This site on a restriction endonuclease from Oxalobacteraceae mixes leucines and a proline with amides and charged side chains, spread over helices and loops. A binder must cover the hydrophobic patches without leaving the polar groups between them buried and unpaired.

Target sequence: MSLKKLRQLRRQAFEKQNHLCYYCKLPMWEQDQQQFARGQGVPARLVKYGRCTAEHLVARKDGGRDLPENIVAACLWCNASRHRGRQHCAPDPTAYKTRVSQLVGQGIWHPVIASKLARALT

Starting nanobody (VHH): QVQLVESGGGLVQPGGSLRLSCVASGFTSTLYVDNWFRQAPGKEREFVAGVYSYNNYTYYADSVKGRFTVSRDDAKNTVYLQMNSLKPEDTGVYYCKRFDIRADEDLWGQGTQVTVSS

Here is the predicted structure of the unmutated complex.
């Protein structure tokens, strides 16, 4: 699968997901991070964590493929946290989504974006 | 019963304007995202514009930036799409969609036809 195809899958997921992360439900950006930072009130040094990424539900290192059923849109923070190389396998995507939801509700998952939306969610 | 009803569609000449409305009824959540999508005959439904309820941040497809504006009126529980400088390629059925963030649920309206023709 080409990088062009993966970007298409990510964009399709992003639109279906209302520009919200699959896991934390916080807003994401694709290209214009400065507009996003201003519009969401996010410091420039932290805006990278809201970048929309292609998230593999079954990780590539676990045999996951670049297919529509395996690709969702997740923010950089959630994607990176799930797939850290220090672990044998990525957590089950459903269990991870539940865990992230709990942490967002407690205001402790995302450094800046999670705190603002998490107060609205609690 | 929660419903979204679009209105304001019609026939307009190129360069003209239309304002679409989407009225939400029976909806009780205050944390949601409203989107406009459109579908031309024989094509897939495509994203047009969106707005977040909690901070009114708006975002647009590249093809409509600078021409379309999405807005909300909380008192009327209505989301609007102001469409200016309309082009024939804007022709299609326009749908509003509301995503309830807490319920993790999408709700779709039934659509309103927009036709841009000389």
């Amino acid at each position: 699968m080409s990088l062009k195809k993966l970007r298409q899958l990510r964009r399709q997921a992003f639109e279906k997901q209302n520009h919200l992360c699959y896991y934390c439900k916080l807003p994401m950006w694709e290209q214009d991070q400065q507009q996003f930072a201003r519009g969401q009130g996010v410091p420039a040094r932290l805006v990278k964590y809201g970048r929309c990424t292609a998230e593999h539900l079954v990780a590539r290192k676990d045999g996951g493929r670049d297919l529509p059923e395996n690709i969702v849109a997740a923010c950089l923070w959630c994607n990176a946290s799930r797939h850290r190389g220090r672990q044998h396998c990525a957590p089950d995507p459903t269990a991870y989504k539940t865990r992230v939801s709990q942490l967002v509700g407690q205001g402790i998952w995302h450094p800046v974006i999670a705190s603002k939306l998490a107060r609205a969610l609690t | 019963q929660v419903q979204l009803v679009e209105s304001g569609g019609g026939l307009v000449q190129p360069g003209g304007s239309l304002r679409l409305s989407c009225v939400a009824s029976g909806f009780t959540s205050t944390l949601y995202v409203d989107n406009w999508f459109r579908q031309a005959p024989g094509k897939e439904r495509e994203f047009v514009a969106g707005v977040y309820s909690y901070n009114n941040y708006t975002y647009y497809a590249d093809s409509v930036k600078g021409r379309f504006t999405v807005s909300r009126d909380d008192a009327k529980n209505t989301v609007y799409l102001q469409m200016n400088s309309l082009k024939p390629e804007d022709t299609g059925v326009y749908y509003c969609k509301r995503f309830d963030i807490r319920a993790d649920e999408d709700l779709w309206g039934q659509g309103t036809q927009v036709t841009v023709s000389s």

Nothing here is measured: the structures are predictions, and every binding outcome is inferred from them. Numbering is sequential along each chain. Each variant makes substitutions in the reference, the best nanobody so far, and is compared with it.

## Variant 1: Position 57

Y57F in CDR2 makes the nanobody much less likely to bind, by the model. Tyr57 lies against target Phe36, Gly39 and Gln40, and the variant has no reliable placement. Only a hydroxyl is removed, and the ring's packing contacts do not explain the cost.

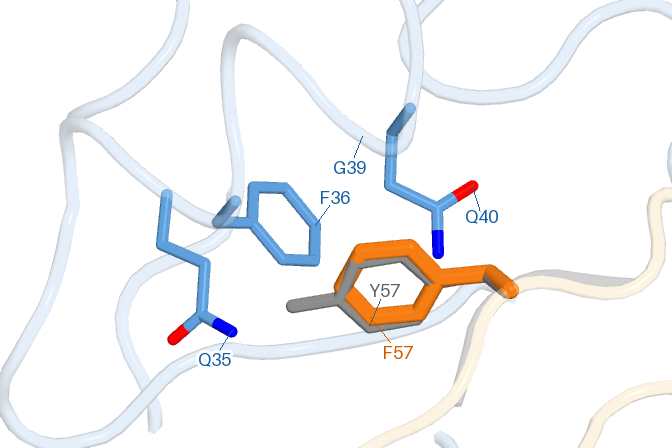
Y57F near target Gln35, Phe36, Gly39 and Gln40, with the old side chain gray, the new one orange and target residues blue. Each close-up shows one of several predicted models, with close polar atoms joined by dashes; the discussion ignores those that don't recur across predictions.

## Variant 2: Position 99

With F99H in CDR3, the model finds binding far less likely. Phe99 covers target Asn18 and Leu20. A smaller, more polar ring may cover them poorly in this background, although the predicted complex is too uncertain to tell.

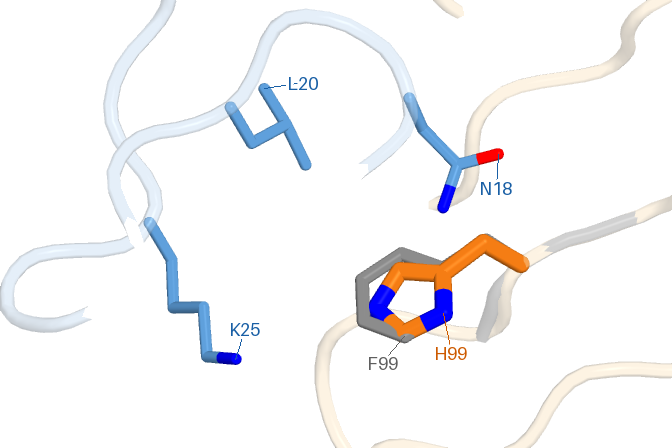
F99H overlaid on the reference pose, near target Asn18, Leu20 and Lys25.

## Variant 3: Positions 54, 55 and 57

Together, Y54L, N55D and Y57W sharply lower the predicted chance of binding. Tyr54 and Asn55 both hydrogen-bond to target Gln40, and Tyr54 also touches target Leu117. The substitutions remove a hydroxyl, add a charge and enlarge the ring at 57. The pose becomes uncertain, and no single cause can be isolated.

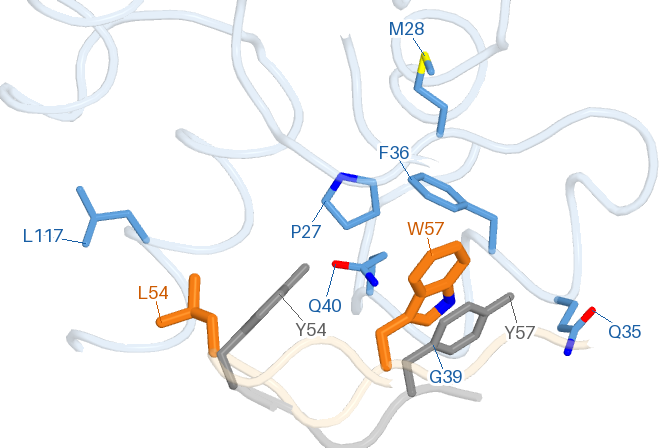
Y57W and Y54L near target Pro27, Phe36, Gln40 and Leu117.

## Variant 4: Position 59

Y59F in CDR2 is much less likely to bind, by the model. Tyr59 rests on target His19 and hydrogen-bonds to the backbone of target Asn18. Phenylalanine cannot make that bond, which may be why this background no longer docks convincingly.

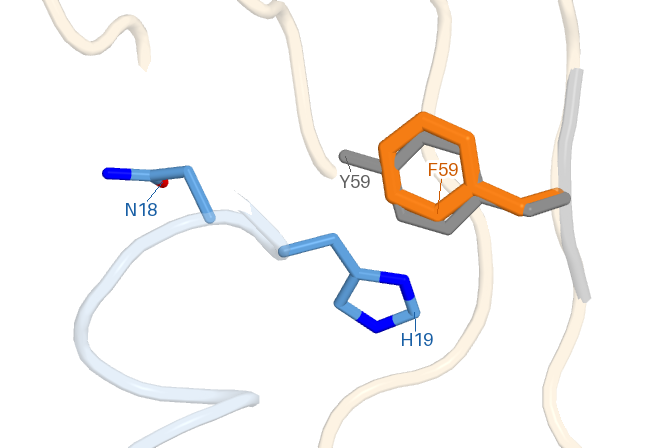
Y59F overlaid on the reference pose, near target Asn18 and His19.

## Variant 5: Positions 31, 52 and 99

Combining L31V, Y52I and F99S makes predicted binding far less likely. Leu31 in CDR1 meets target Leu117, Ala120 and Leu121, while Tyr52 in CDR2 meets target Leu20, Pro27 and Gln40. Shrinking both along with Phe99 plausibly removes too much packing, and no dependable pose remains.

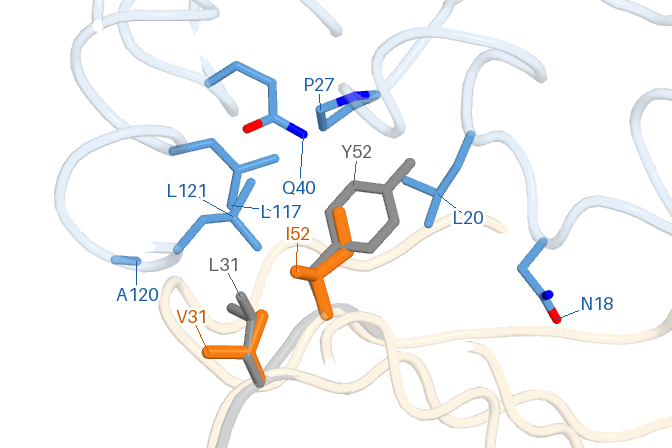
Y52I and L31V overlaid on the reference pose, near target Leu20, Pro27, Leu117 and Leu121.

## Variant 6: Position 57

Y57H leaves the nanobody less likely to bind, by the model, though the drop is smaller than with phenylalanine. Its placement is again uncertain. Histidine's polarity may partly stand in for tyrosine's beside target Gln40, but its ring has less reach.

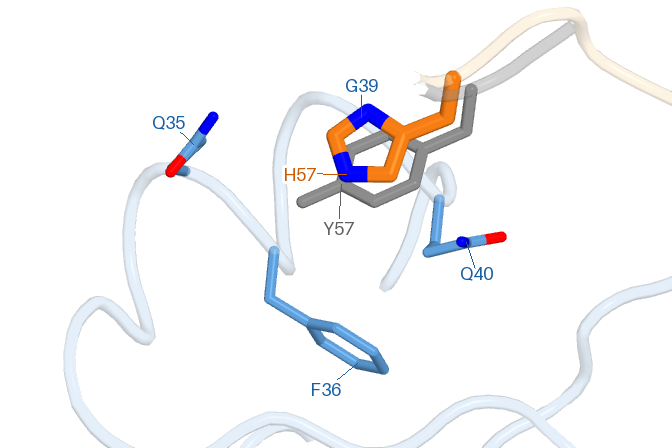
Y57H near target Gln35, Phe36, Gly39 and Gln40.

## Variant 7: Position 35

The model rates N35D, in CDR1, far less likely to bind. Asn35 hydrogen-bonds to target Asn18, as does binder Asp106. Aspartate removes a donor and adds another negative charge around that amide, a possible reason that no clear pose emerges.

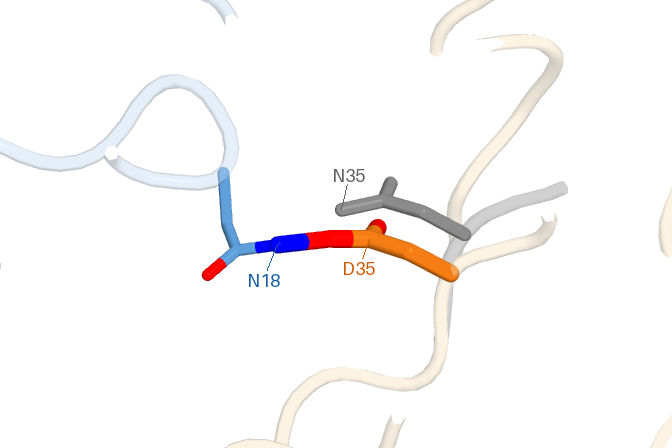
N35D near target Asn18.

## Variant 8: Position 52

After Y52R, the modelled likelihood of binding falls steeply. The tyrosine ring lies on target Leu20 and Pro27, which offer no partner for arginine's charge. That mismatch may account for the unresolved docking.

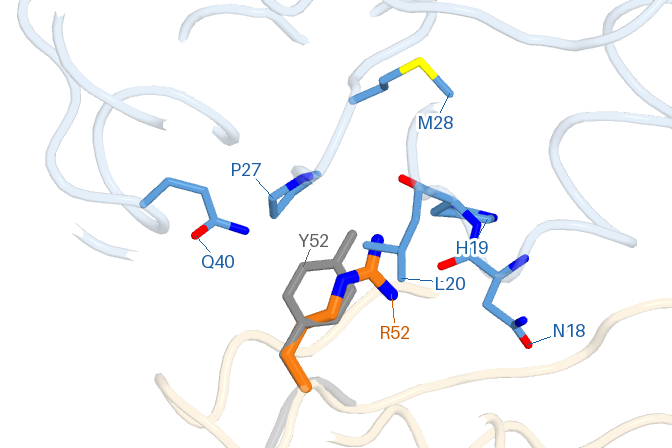
Y52R overlaid on the reference pose, near target Leu20, Pro27 and Gln40.

## Variant 9: Position 33

V33P in CDR1 is far less likely to bind, by the model, and cannot be placed with confidence. Val33 sits against target Asn18 and Leu20. Proline removes a backbone NH and restricts the chain, possibly distorting this contact.

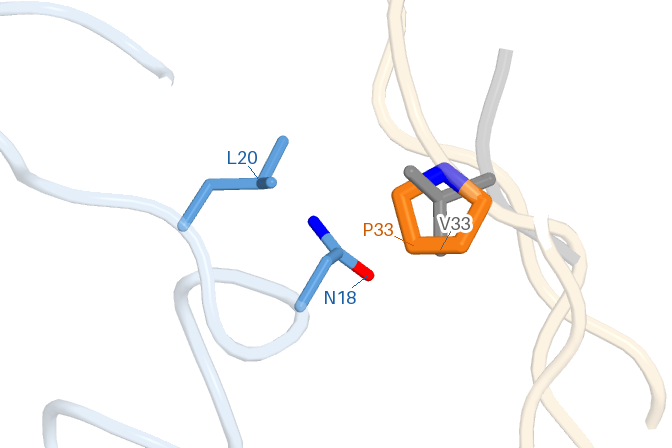
V33P overlaid on the reference pose, near target Asn18 and Leu20.

## Variant 10: Positions 31, 57 and 104

With L31W, Y57E and D104G, predicted binding becomes much less likely. Tryptophan may crowd the target helix at Leu117 and Leu121, glutamate gives up the ring at 57, and glycine removes Asp104's salt bridges from CDR3 to target Lys25 and Lys97. Any of these could explain the unreliable pose.

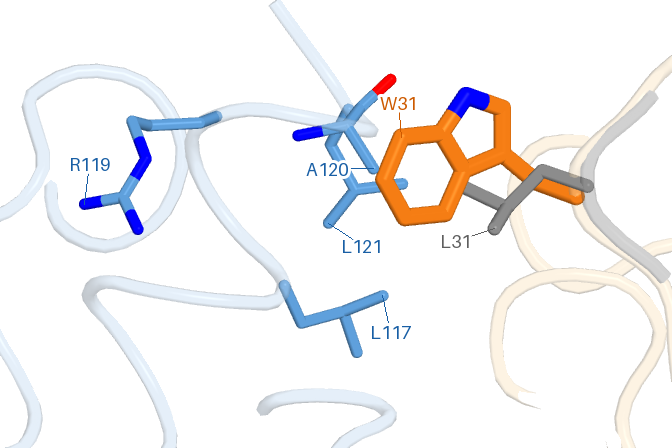
L31W overlaid on the reference pose, near target Leu117, Arg119, Ala120 and Leu121.

## Variant 11: Position 52

Y52M is more likely to bind, by the model, and becomes the reference. Of tyrosine's contacts with target Leu20, Pro27 and Gln40, methionine keeps only Pro27, so added contact is not the explanation. A flexible, uncharged chain may simply fit here more easily than a rigid ring.

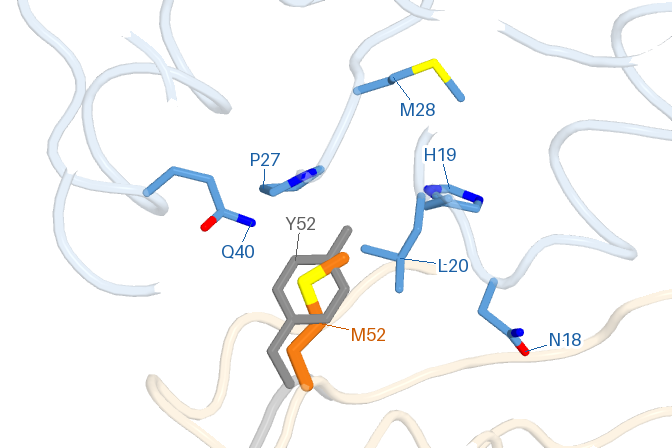
Y52M near target Leu20, Pro27 and Gln40.

## Variant 12: Position 101

I101V in CDR3 raises the predicted chance of binding and is carried forward with Met52. Ile101 presses on target Leu20 and Leu121, whereas valine only grazes them and target Lys25. Binder Tyr54 gains contact with target Lys116, suggesting that the shorter side chain lets the nanobody settle differently.

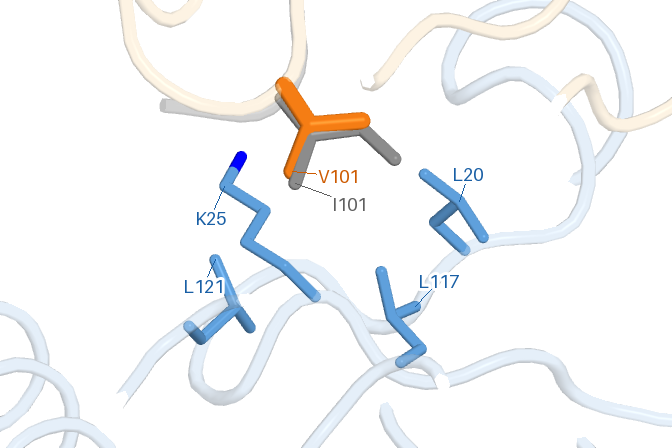
I101V near target Leu20, Lys25, Leu117 and Leu121.

## Variant 13: Positions 54, 59 and 99

Y54F, Y59F and F99H together make binding more likely, by the model, and all enter the reference. Tyr54, by now without its hydrogen bond to target Gln40, touches target Lys116 and Leu117; Phe54 instead lies on hydrophobic Pro27 and Leu117. Phe59 keeps target His19 but loses the bond to Asn18's backbone. His99 gives up target Leu20 and gains a hydrogen bond to Asn18.

Y59F and F99H each lowered the prediction sharply in the starting nanobody, so their effects evidently depend on context. One bond to target Asn18 may replace the other, but no substitution can be credited alone.

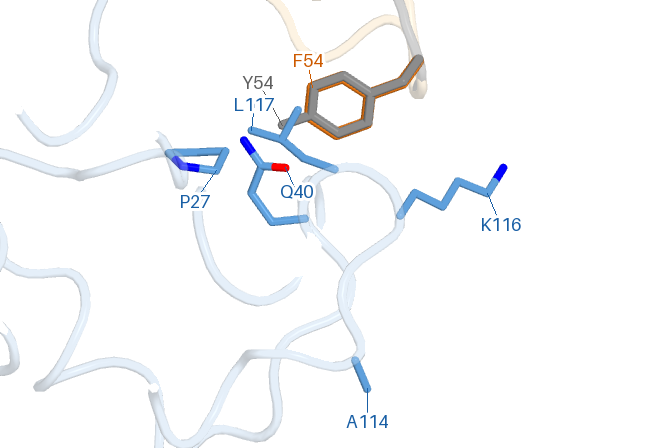
Y54F near target Pro27, Gln40, Lys116 and Leu117.

## Variant 14: Positions 97, 99 and 101

The model judges K97S, H99T and V101F together much less likely to bind, with no trustworthy pose. Binder Lys97 hydrogen-bonds to target Asn18 and the backbone of Lys16, and His99 also bonds to Asn18. Shorter side chains probably cannot reach these partners, while Phe101 adds bulk where trimming helped. Their separate effects are unknown.

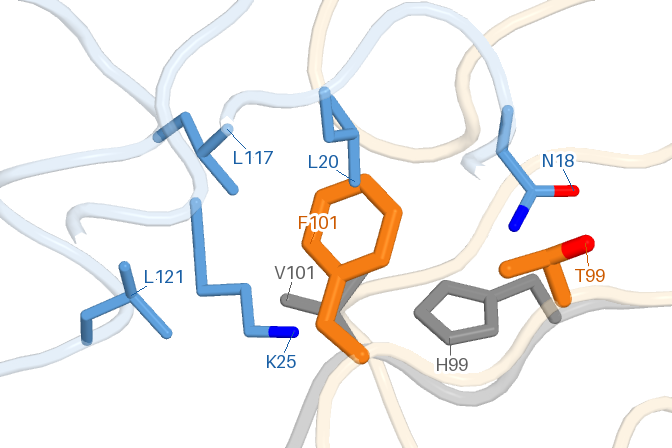
V101F and H99T overlaid on the reference pose, near target Asn18, Leu20 and Leu121.

## Variant 15: Position 59

F59W greatly reduces the modelled likelihood of binding. Tryptophan keeps contact with target His19, adds a hydrogen bond to it and touches Asn18. Elsewhere, however, binder Val33 leaves target Leu20, framework Phe47 leaves target Glu15, and binder Lys97 loses its bond to target Lys16. The larger ring appears to displace the surrounding interface.

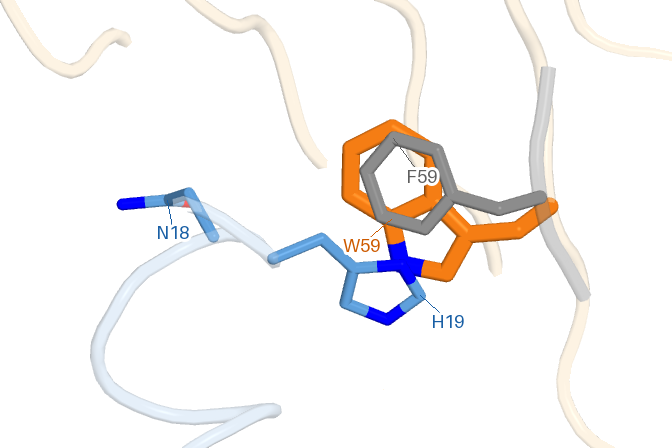
F59W near target Asn18 and His19.

## Variant 16: Position 59

With F59L, the nanobody is less likely to bind, by the model. Leucine still touches target His19, binder Phe47 joins it there, and binder Asp106 regains a bond to target Asn18. But binder Leu31 and Val33 lose target Leu117 and Leu20, respectively, and Asp104 loses its salt bridge to target Lys97. A flat ring may hold the overall orientation better.

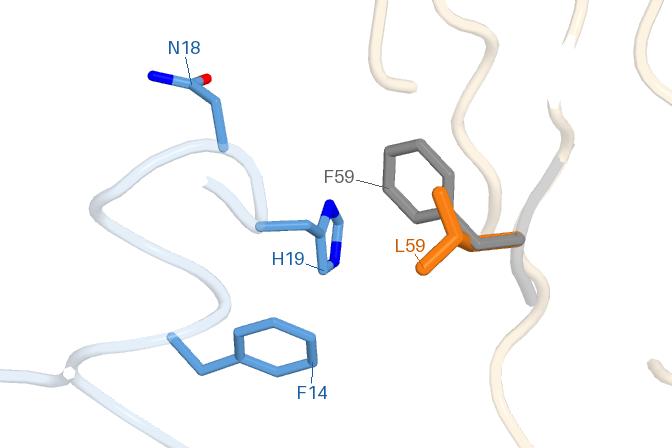
F59L near target Phe14, Asn18 and His19.

## What the predictions favor

The best design is variant 13, carrying Y52M, Y54F, Y59F, F99H and I101V. By the model, it is far more likely to bind than the starting nanobody, and its interface is confidently predicted.

Final sequence: QVQLVESGGGLVQPGGSLRLSCVASGFTSTLYVDNWFRQAPGKEREFVAGVMSFNNYTFYADSVKGRFTVSRDDAKNTVYLQMNSLKPEDTGVYYCKRHDVRADEDLWGQGTQVTVSS

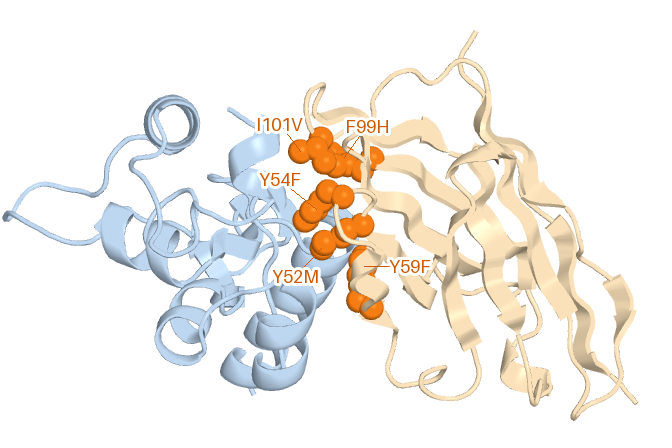
The final complex, with the target pale blue, the binder pale orange and the side chains that differ from the start as orange spheres.

The predictions favor surrounding target Asn18 with hydrogen-bond partners, here binder Asn35, Lys97 and His99. The hydrophobic patches take uncharged side chains: binder Leu31 on target Leu117, Ala120 and Leu121, Val33 on Leu20, Met52 on Pro27, and Phe54 across Pro27 and Leu117. Binder Tyr57 and Asn55 hold the region around target Gln40, and Asp104 pairs with target Lys25 and Lys97. Position 101 suits a small side chain, and 59, in the final background, a phenyl ring against target His19.

The model disfavors aspartate at binder position 35, arginine at 52, proline at 33, tryptophan or leucine at 59, and every replacement tried for Tyr57. Phe59 and His99 are favored only as part of the final combination, and extra local contacts are no gain when they unsettle the rest of the interface.